Substitutions in a Small Protein Binder for a Luciferase-like Domain Protein

Our target was a luciferase-like domain-containing protein from Actinomycetes.

Target sequence: MAHCRVPWQNQAPLGPVSACPLSGRRLLNGLRVFPHTESGTIPTWVGVGGSPESVVRTARHGFALMLAIIGGDVARFAPFSELFGRALAEFGQPVRPVGVHAPGHVAATDEQAWEEFLPHLEKTMRKVSAERGFRPPTRAELMRDVAPGGALHVGSPETVARKIADSLRTLGATRFDLKYGMAGMAHAHVL

Starting binder sequence: DVEDLVELFKAFFDAEELNVDDDDRVIVYSYPSDDDDRRTAVLELRTSNGIEIVIIIEYDEDDFSLENIKDLLKFLVEEIRDRR

This is the structural model for those sequences.
Amino acid sequence: MAHCRVPWQNQAPLGPVSACPLSGRRLLNGLRVFPHTESGTIPTWVGVGGSPESVVRTARHGFALMLAIIGGDVARFAPFSELFGRALAEFGQPVRPVGVHAPGHVAATDEQAWEEFLPHLEKTMRKVSAERGFRPPTRAELMRDVAPGGALHVGSPETVARKIADSLRTLGATRFDLKYGMAGMAHAHVL
Amino acid sequence: DVEDLVELFKAFFDAEELNVDDDDRVIVYSYPSDDDDRRTAVLELRTSNGIEIVIIIEYDEDDFSLENIKDLLKFLVEEIRDRR
Repeated sequence: MAHCRVPWQNQAPLGPVSACPLSGRRLLNGLRVFPHTESGTIPTWVGVGGSPESVVRTARHGFALMLAIIGGDVARFAPFSELFGRALAEFGQPVRPVGVHAPGHVAATDEQAWEEFLPHLEKTMRKVSAERGFRPPTRAELMRDVAPGGALHVGSPETVARKIADSLRTLGATRFDLKYGMAGMAHAHVL
Repeated sequence: DVEDLVELFKAFFDAEELNVDDDDRVIVYSYPSDDDDRRTAVLELRTSNGIEIVIIIEYDEDDFSLENIKDLLKFLVEEIRDRR
């Protein structure tokens, strides 16, 4: 029997609460929720961006933890995975998985991927920086996020695959969502 | 178009080319995007050891290539197997 399945139909996420898009923008009881995968069995994934309180709250509800990592070193989030595991046990919840949701971009070479991705990233950061009164990051600062251990999964297919595998190992995670291109946000931009 | 992307993945996908084990699973589908009439294409790879990779592509990414994504999946299968 074939073990590779490809659904033909357009599918909406399913559940008693309309599953939110993978962007994690919708809220359930004040929590940012990510939809389950079609292949997975865990119904609720809650995204956190670096608040220990949010990790503990997720564990209290017995939801799976999605680490939304958009900048800096991936390893900075390892203590949150550890906290989550301890909090689950403290609240008497079952073991729940940890996942990563991170931006990325794949091209034929590392250099090409960076050249294709960087203009969109700089434009986004310039807008955010201007809105919040910060200086935009320099290219050197952004390049550190693309380097090994950084949150931007950008490069050749081999580079991105290694980086994804390393991120999963570092965080003890079993799910990785690659949000293809920072342009996912730019694709929604106004003409 | 996202629906066209899903059809292309389906036609392009070949478990033999991806070197996927019999126990691994690949699922390709689409669903409506948040803020427009466009759709999001999703490819899920689930390995027999319980690792899930989800590639999420919103329509209009001019710089992506199906070949590059196929190559990414080939390398991912190899990297994830090394965890066994």

The structures and the binding outcomes alike were computed, not measured.

The first candidate carried Tyr31Ala + Arg83Ile, with the starting design as the incumbent. Tyr31, in the binder's first strand, rested on the target's Pro21 and Leu22. Arg83, in the loop after the second helix, lay against the target's Arg169, positive beside positive. The double mutant was predicted to bind the target more avidly than the incumbent. Ala31 touched nothing on the target, while Ile83 packed against the target's Ala165, Leu168 and Arg169. Removing the like charge probably helped, though the two substitutions were not separated. Both were carried forward.

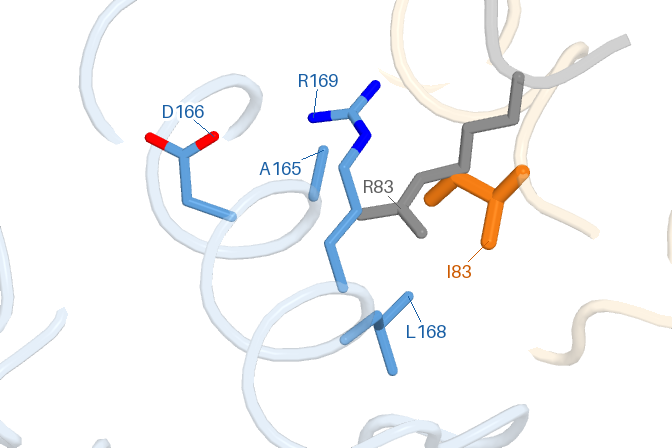
Close-up of Arg83Ile, with the old side chain in gray, the new one in orange and the target's Ala165, Asp166, Leu168 and Arg169 in blue. Here and below, any dashes link polar atoms that lie close in one sampled model; the text follows the consensus of the predictions, so the two can differ.

The next candidate was Glu44Leu + Phe75Asn. Glu44, in the second strand, hydrogen-bonded to the target's Ser39 and to the backbone of Glu38 and Ser39. Phe75, in the second helix, packed on the target's Pro157 and Glu158. Benchmarked against the incumbent, this variant ranked far lower for predicted binding. Neither new side chain kept a steady contact, and the binder settled in a different pose. Leucine cannot hydrogen-bond through its side chain, which probably contributed. The incumbent stayed.

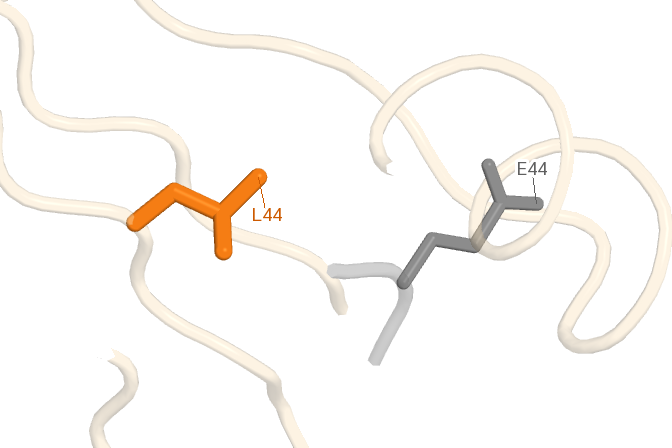
Close-up of Glu44Leu, with the old binder laid onto the new pose and no target residue close enough to be drawn.

Then came Phe64Met + Ile69Val. Phe64, in the loop before the second helix, and Ile69, within that helix, both packed on the target's Tyr180. With these substitutions, the modelled complex seemed more loosely bound than the incumbent. Val69 still met Tyr180, but Met64 did not. The pose shifted, and Ile27, Tyr29 and Asp34 each lost a contact. Losing the aromatic ring at position 64 may have mattered. Neither substitution was kept.

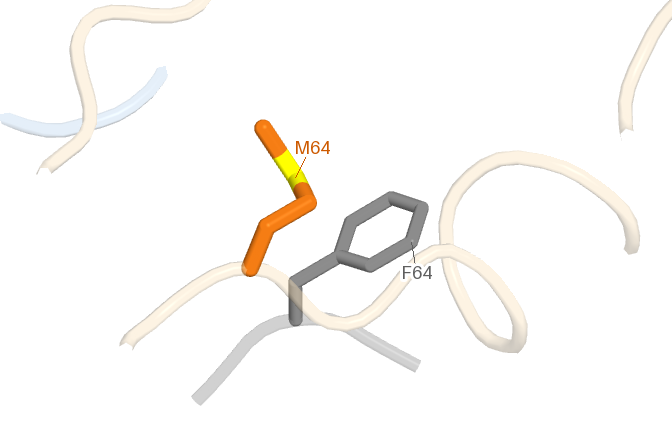
Close-up of Phe64Met, with the old binder laid onto the new pose and no target residue close enough to be drawn.

Asp63Ser + Leu72Arg followed. Asp63, in the same loop as Phe64, made only light contact with the target's His105, His120 and Tyr180. Leu72, in the second helix, packed on the target's Pro157, Val160 and Ala161. The log entry read: binder likely looser than the incumbent. Yet Arg72 gained a salt bridge to the target's Glu116 and hydrogen bonds to His105 and the backbone of Val106, while Ser63 packed on His187. Perhaps those polar gains did not repay the nonpolar packing lost at position 72. The incumbent was retained.

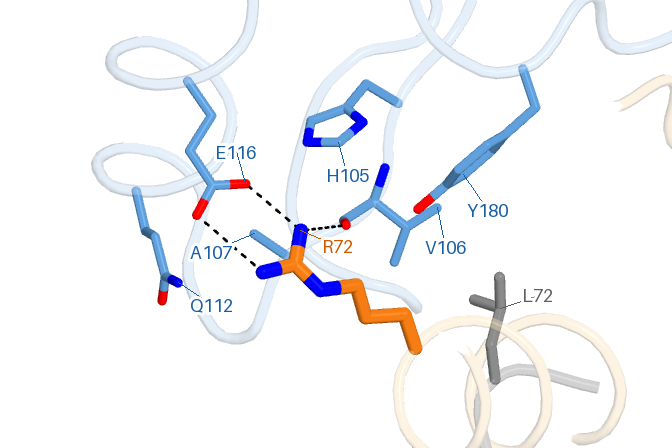
Close-up of Leu72Arg, with the old binder laid onto the new pose and the target's His105, Val106, Ala107, Gln112, Glu116 and Tyr180 drawn.

We turned to Ser33Ala + Phe64Tyr + Asp82Pro. Ser33, in a loop, grazed the target's Arg25; Phe64 packed on Tyr180; Asp82, near the chain's end, had no steady contact. In this variant, recognition of the target was predicted to be about equal to that of the incumbent. Tyr64 still packed on Tyr180, while positions 33 and 82 touched nothing. Keeping an aromatic ring at position 64 probably preserved that contact. With no clear gain, the incumbent stayed.

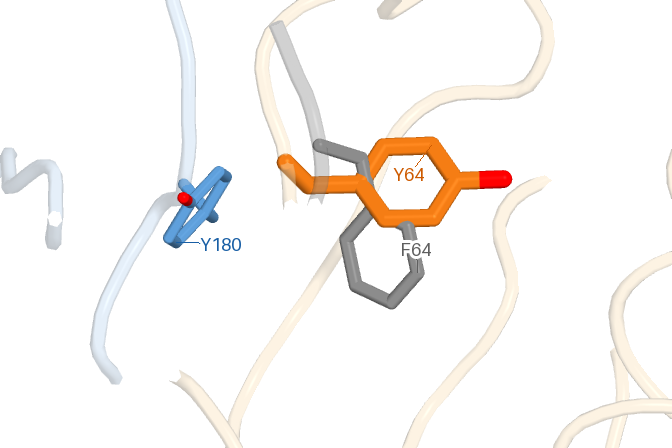
Close-up of Phe64Tyr, with the target's Tyr180 drawn.

The following candidate combined Arg46Ala + Val54Ile + Phe75Tyr. Arg46, in the second strand, hydrogen-bonded to the backbone of the target's Ser39. Val54, in the third strand, packed on Asp177, and its backbone hydrogen-bonded with that of Phe176 and Leu178. Phe75 packed on Pro157 and Glu158. Against the incumbent, this variant won on predicted affinity. Ala46 only grazed Ser39, but Ile54 kept the backbone bonds and packed on the target's Thr37, Arg175 and Asp177. Tyr75 held both of its old contacts. The larger nonpolar side chain at position 54 is a plausible contributor, though nothing isolates it. All three substitutions joined the incumbent.

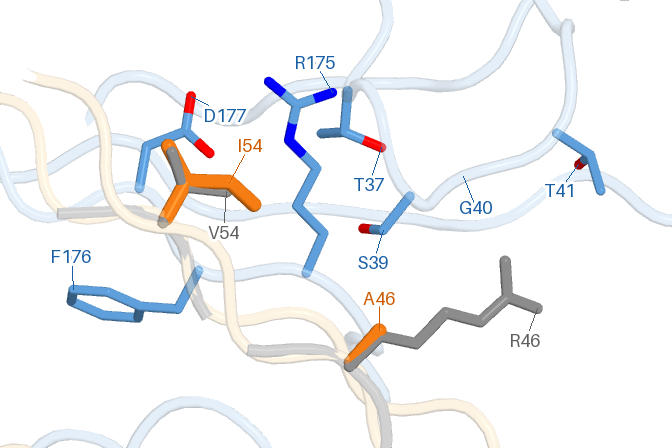
Close-up of Val54Ile and Arg46Ala, with the target's Thr37, Ser39, Gly40, Thr41, Arg175, Phe176 and Asp177 drawn.

On that background we examined Ala46Tyr + Glu58Val + Phe64Ile. Ala46 grazed Ser39, Glu58 formed a salt bridge with the target's Lys179 from the loop after the third strand, and Phe64 packed on Tyr180. This mutant was predicted to bind the target less avidly than the incumbent. Tyr46 only brushed Thr37, Val58 packed on Gly184, and Ile64 lost Tyr180. The pose shifted, and Glu44 lost its packing on Thr37 and Glu38. Valine cannot pair with a charged lysine, a likely part of the loss. The incumbent stayed.

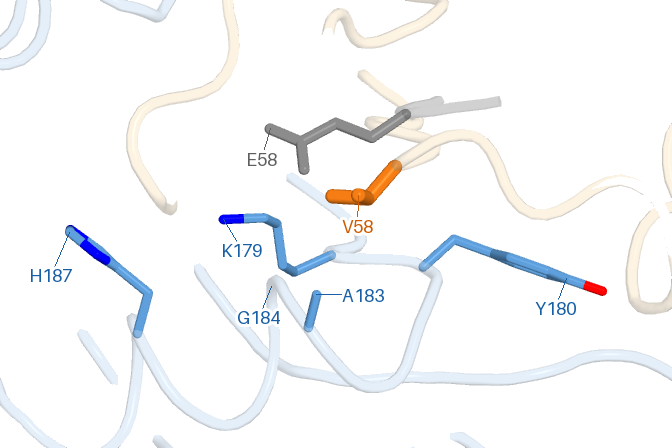
Close-up of Glu58Val, with the target's Lys179, Tyr180, Ala183, Gly184 and His187 drawn.

Ile27Tyr + Tyr29Arg changed two first-strand residues that both packed on the target's Glu38. Benchmarked against the incumbent, the variant ranked lower for predicted binding. On paper the contacts looked richer: Tyr27 reached Ser39 as well as Glu38, and Arg29 formed a salt bridge with Glu38. The contacts do not explain this result. Neither substitution was adopted.

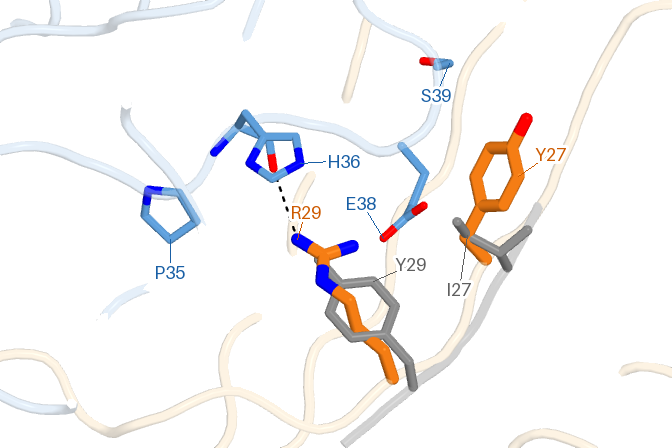
Close-up of Tyr29Arg and Ile27Tyr, with the target's Pro35, His36, Glu38 and Ser39 drawn.

Next we considered Ile55Leu + Glu58Val. Ile55, in the third strand, packed on the target's Leu178, and Glu58 held its salt bridge with Lys179. With this pair, the modelled complex seemed more loosely bound than the incumbent. Leu55 kept Leu178, but Val58 packed on Ala183 instead of Lys179. The pose shifted, weakening contacts around Glu38 and Thr37. The lost charge pairing is again a likely contributor. The incumbent was unchanged.

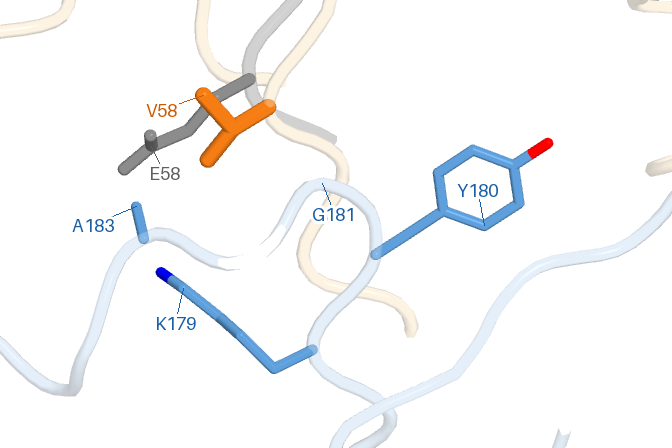
Close-up of Glu58Val, with the old binder laid onto the new pose and the target's Lys179, Tyr180, Gly181 and Ala183 drawn.

Ala31Gly + Arg38His + Ile69Trp came after that. Ala31 had no steady contact, Arg38 lightly touched the target's His187 from a loop, and Ile69 packed on Tyr180. The log entry read: binder likely far looser than the incumbent. Trp69 still packed on Tyr180, but His38 and Gly31 touched nothing, and the shifted pose cost Ile27 and Tyr29 their packing on Glu38. Tryptophan's much greater bulk may have been hard to accommodate. The incumbent stood.

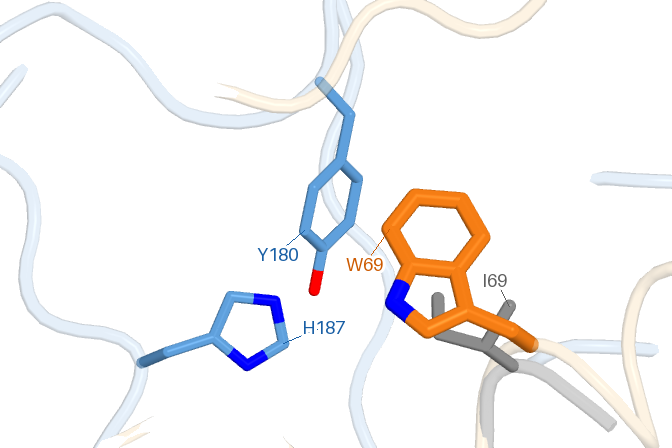
Close-up of Ile69Trp, with the old binder laid onto the new pose and the target's Tyr180 and His187 drawn.

Ala46Tyr + Phe64Ile revisited two earlier substitutions, this time with Glu58 left in place. Ala46 grazed Ser39, and Phe64 packed on Tyr180. In this variant, recognition of the target was predicted to be poorer than in the incumbent. Ile64 kept Tyr180, Tyr46 touched nothing steadily, and the first strand lost Glu38 as the pose shifted. This pair was therefore unfavorable even without Glu58Val. Tyrosine's bulk at position 46 may have been a burden, but the pair was never split. Neither was carried forward.

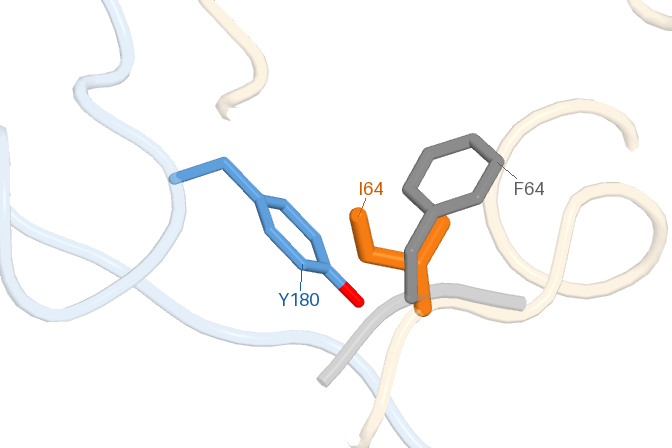
Close-up of Phe64Ile, with the target's Tyr180 drawn.

Glu58Val + Asp63Glu was another loop pair. Glu58 held its salt bridge with Lys179, and Asp63 lightly touched His105, His120 and Tyr180. Against the incumbent, the variant lost on predicted affinity by a wide margin. Neither new side chain made steady contact with the target, and the pose shifted. Loss of the charge pairing with Lys179 probably contributed. The incumbent remained.

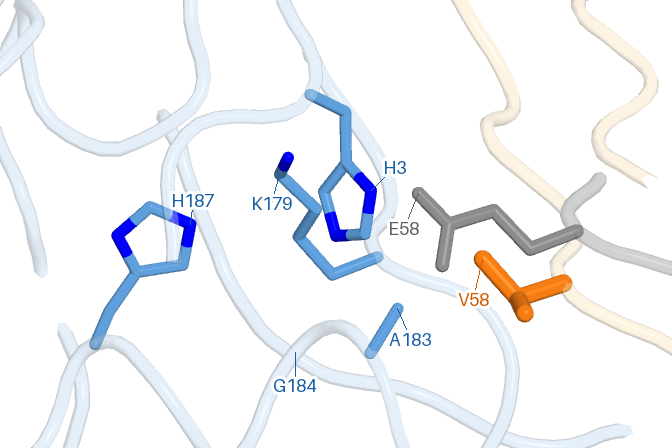
Close-up of Glu58Val, with the target's His3, Lys179, Ala183, Gly184 and His187 drawn.

Asp63Glu + Asn68Asp kept the position 63 change and altered the second helix, where Asn68 packed on the target's Val106 and Ala107. This mutant was predicted to bind the target far less avidly than the incumbent. Glu63 again touched nothing steadily, and Asp68 made only light contacts. Glutamate keeps the charge of aspartate but is longer, so size may be the difficulty at position 63. The incumbent stayed.

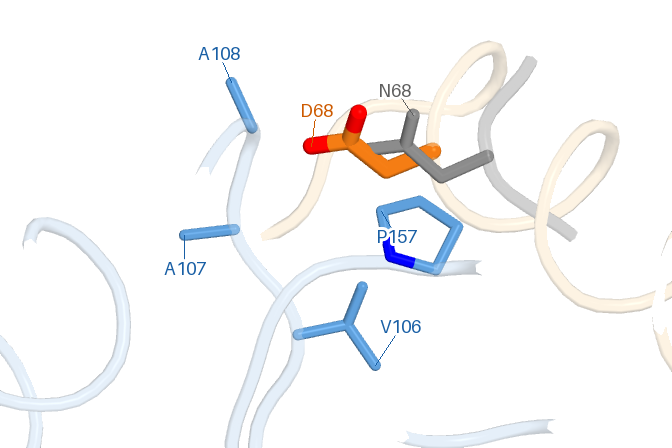
Close-up of Asn68Asp, with the old binder laid onto the new pose and the target's Val106, Ala107, Ala108 and Pro157 drawn.

In Gly50Leu + Ile53Val + Glu79Asp, two third-strand positions changed along with one in the second helix. Gly50 grazed the target's Thr174; Ile53 grazed Ile164, Leu168 and Phe176; Glu79 formed a salt bridge with Arg162 and packed on Ala161. Benchmarked against the incumbent, the variant ranked far lower for predicted binding. The model could not place it reliably on the target, so no new contacts can be read and no cause assigned. The incumbent was kept.

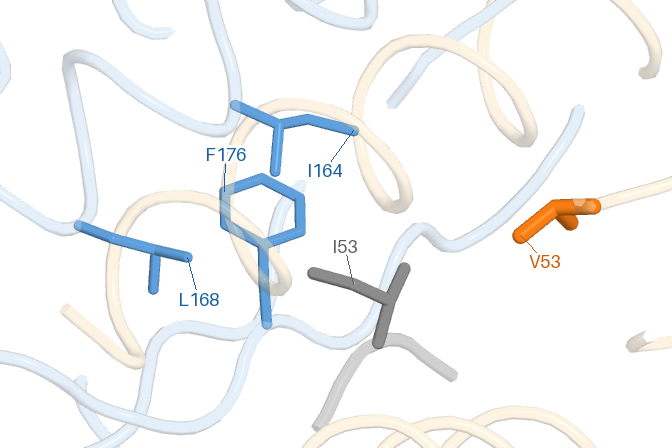
Close-up of Ile53Val, with the variant laid onto the earlier design's pose and the target's Ile164, Leu168 and Phe176 drawn.

Ile27His + Asp34Ser + Arg84Asn touched three separate places. Ile27 packed on Glu38, Asp34 grazed Ser23, and Arg84, at the chain's end, packed on Thr174. With these substitutions, the modelled complex seemed more loosely bound than the incumbent. His27 and Ser34 made only light contacts, Asn84 made none, and Ile55 lost Leu178. Asparagine is shorter than arginine, which may explain the lost contact with Thr174. None was adopted.

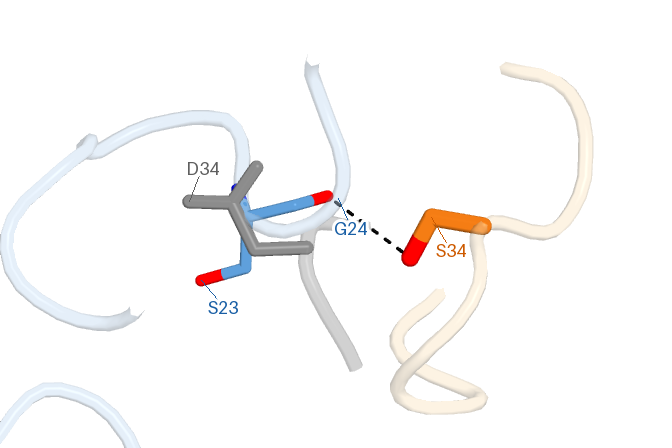
Close-up of Asp34Ser, with the old binder laid onto the new pose and the target's Ser23 and Gly24 drawn.

The overall best was thus the incumbent carrying Tyr31Ala, Arg83Ile, Arg46Ala, Val54Ile and Phe75Tyr, predicted to bind far more strongly than the starting design.

Final binder sequence: DVEDLVELFKAFFDAEELNVDDDDRVIVYSAPSDDDDRRTAVLELATSNGIEIIIIIEYDEDDFSLENIKDLLKYLVEEIRDIR

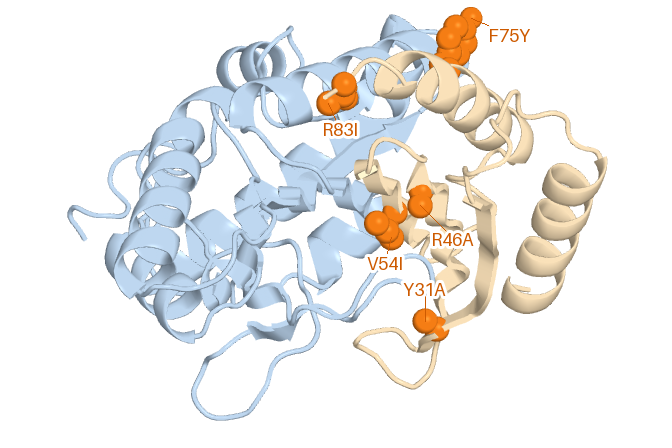
The whole final complex, with the target in pale blue, the binder in pale orange and the side chains that differ from the start shown as orange spheres.

What, then, did the predictions favor for this target? First, a third strand that pairs with it: the backbones of Glu52, Ile54 and Ile56 hydrogen-bond with the target's strand from Thr174 to Tyr180, and a nonpolar isoleucine suits position 54. Second, a nonpolar helix face: Leu72 and Leu76 cover the target's Pro157, Val160, Ala161 and Ile164, and arginine at position 72 appeared in a weaker candidate. Near the target's Arg169, nonpolar Ile83 looks preferable to arginine.

Around Tyr180, the predictions favor an aromatic residue at position 64 and isoleucine at 69; the alternatives tried at 69, one smaller and one larger, both came in weaker candidates. Position 75 accepted phenylalanine or tyrosine, while asparagine accompanied a large loss.

Acidic side chains belong at 44, facing Ser39; at 58, facing Lys179; and at 79, facing Arg162. Aspartate looks safest at 63, and a small residue at 46. Things to avoid are valine at 58, glutamate at 63 and tyrosine at 46. Most of these substitutions were tested in company, so they are leanings, not isolated effects.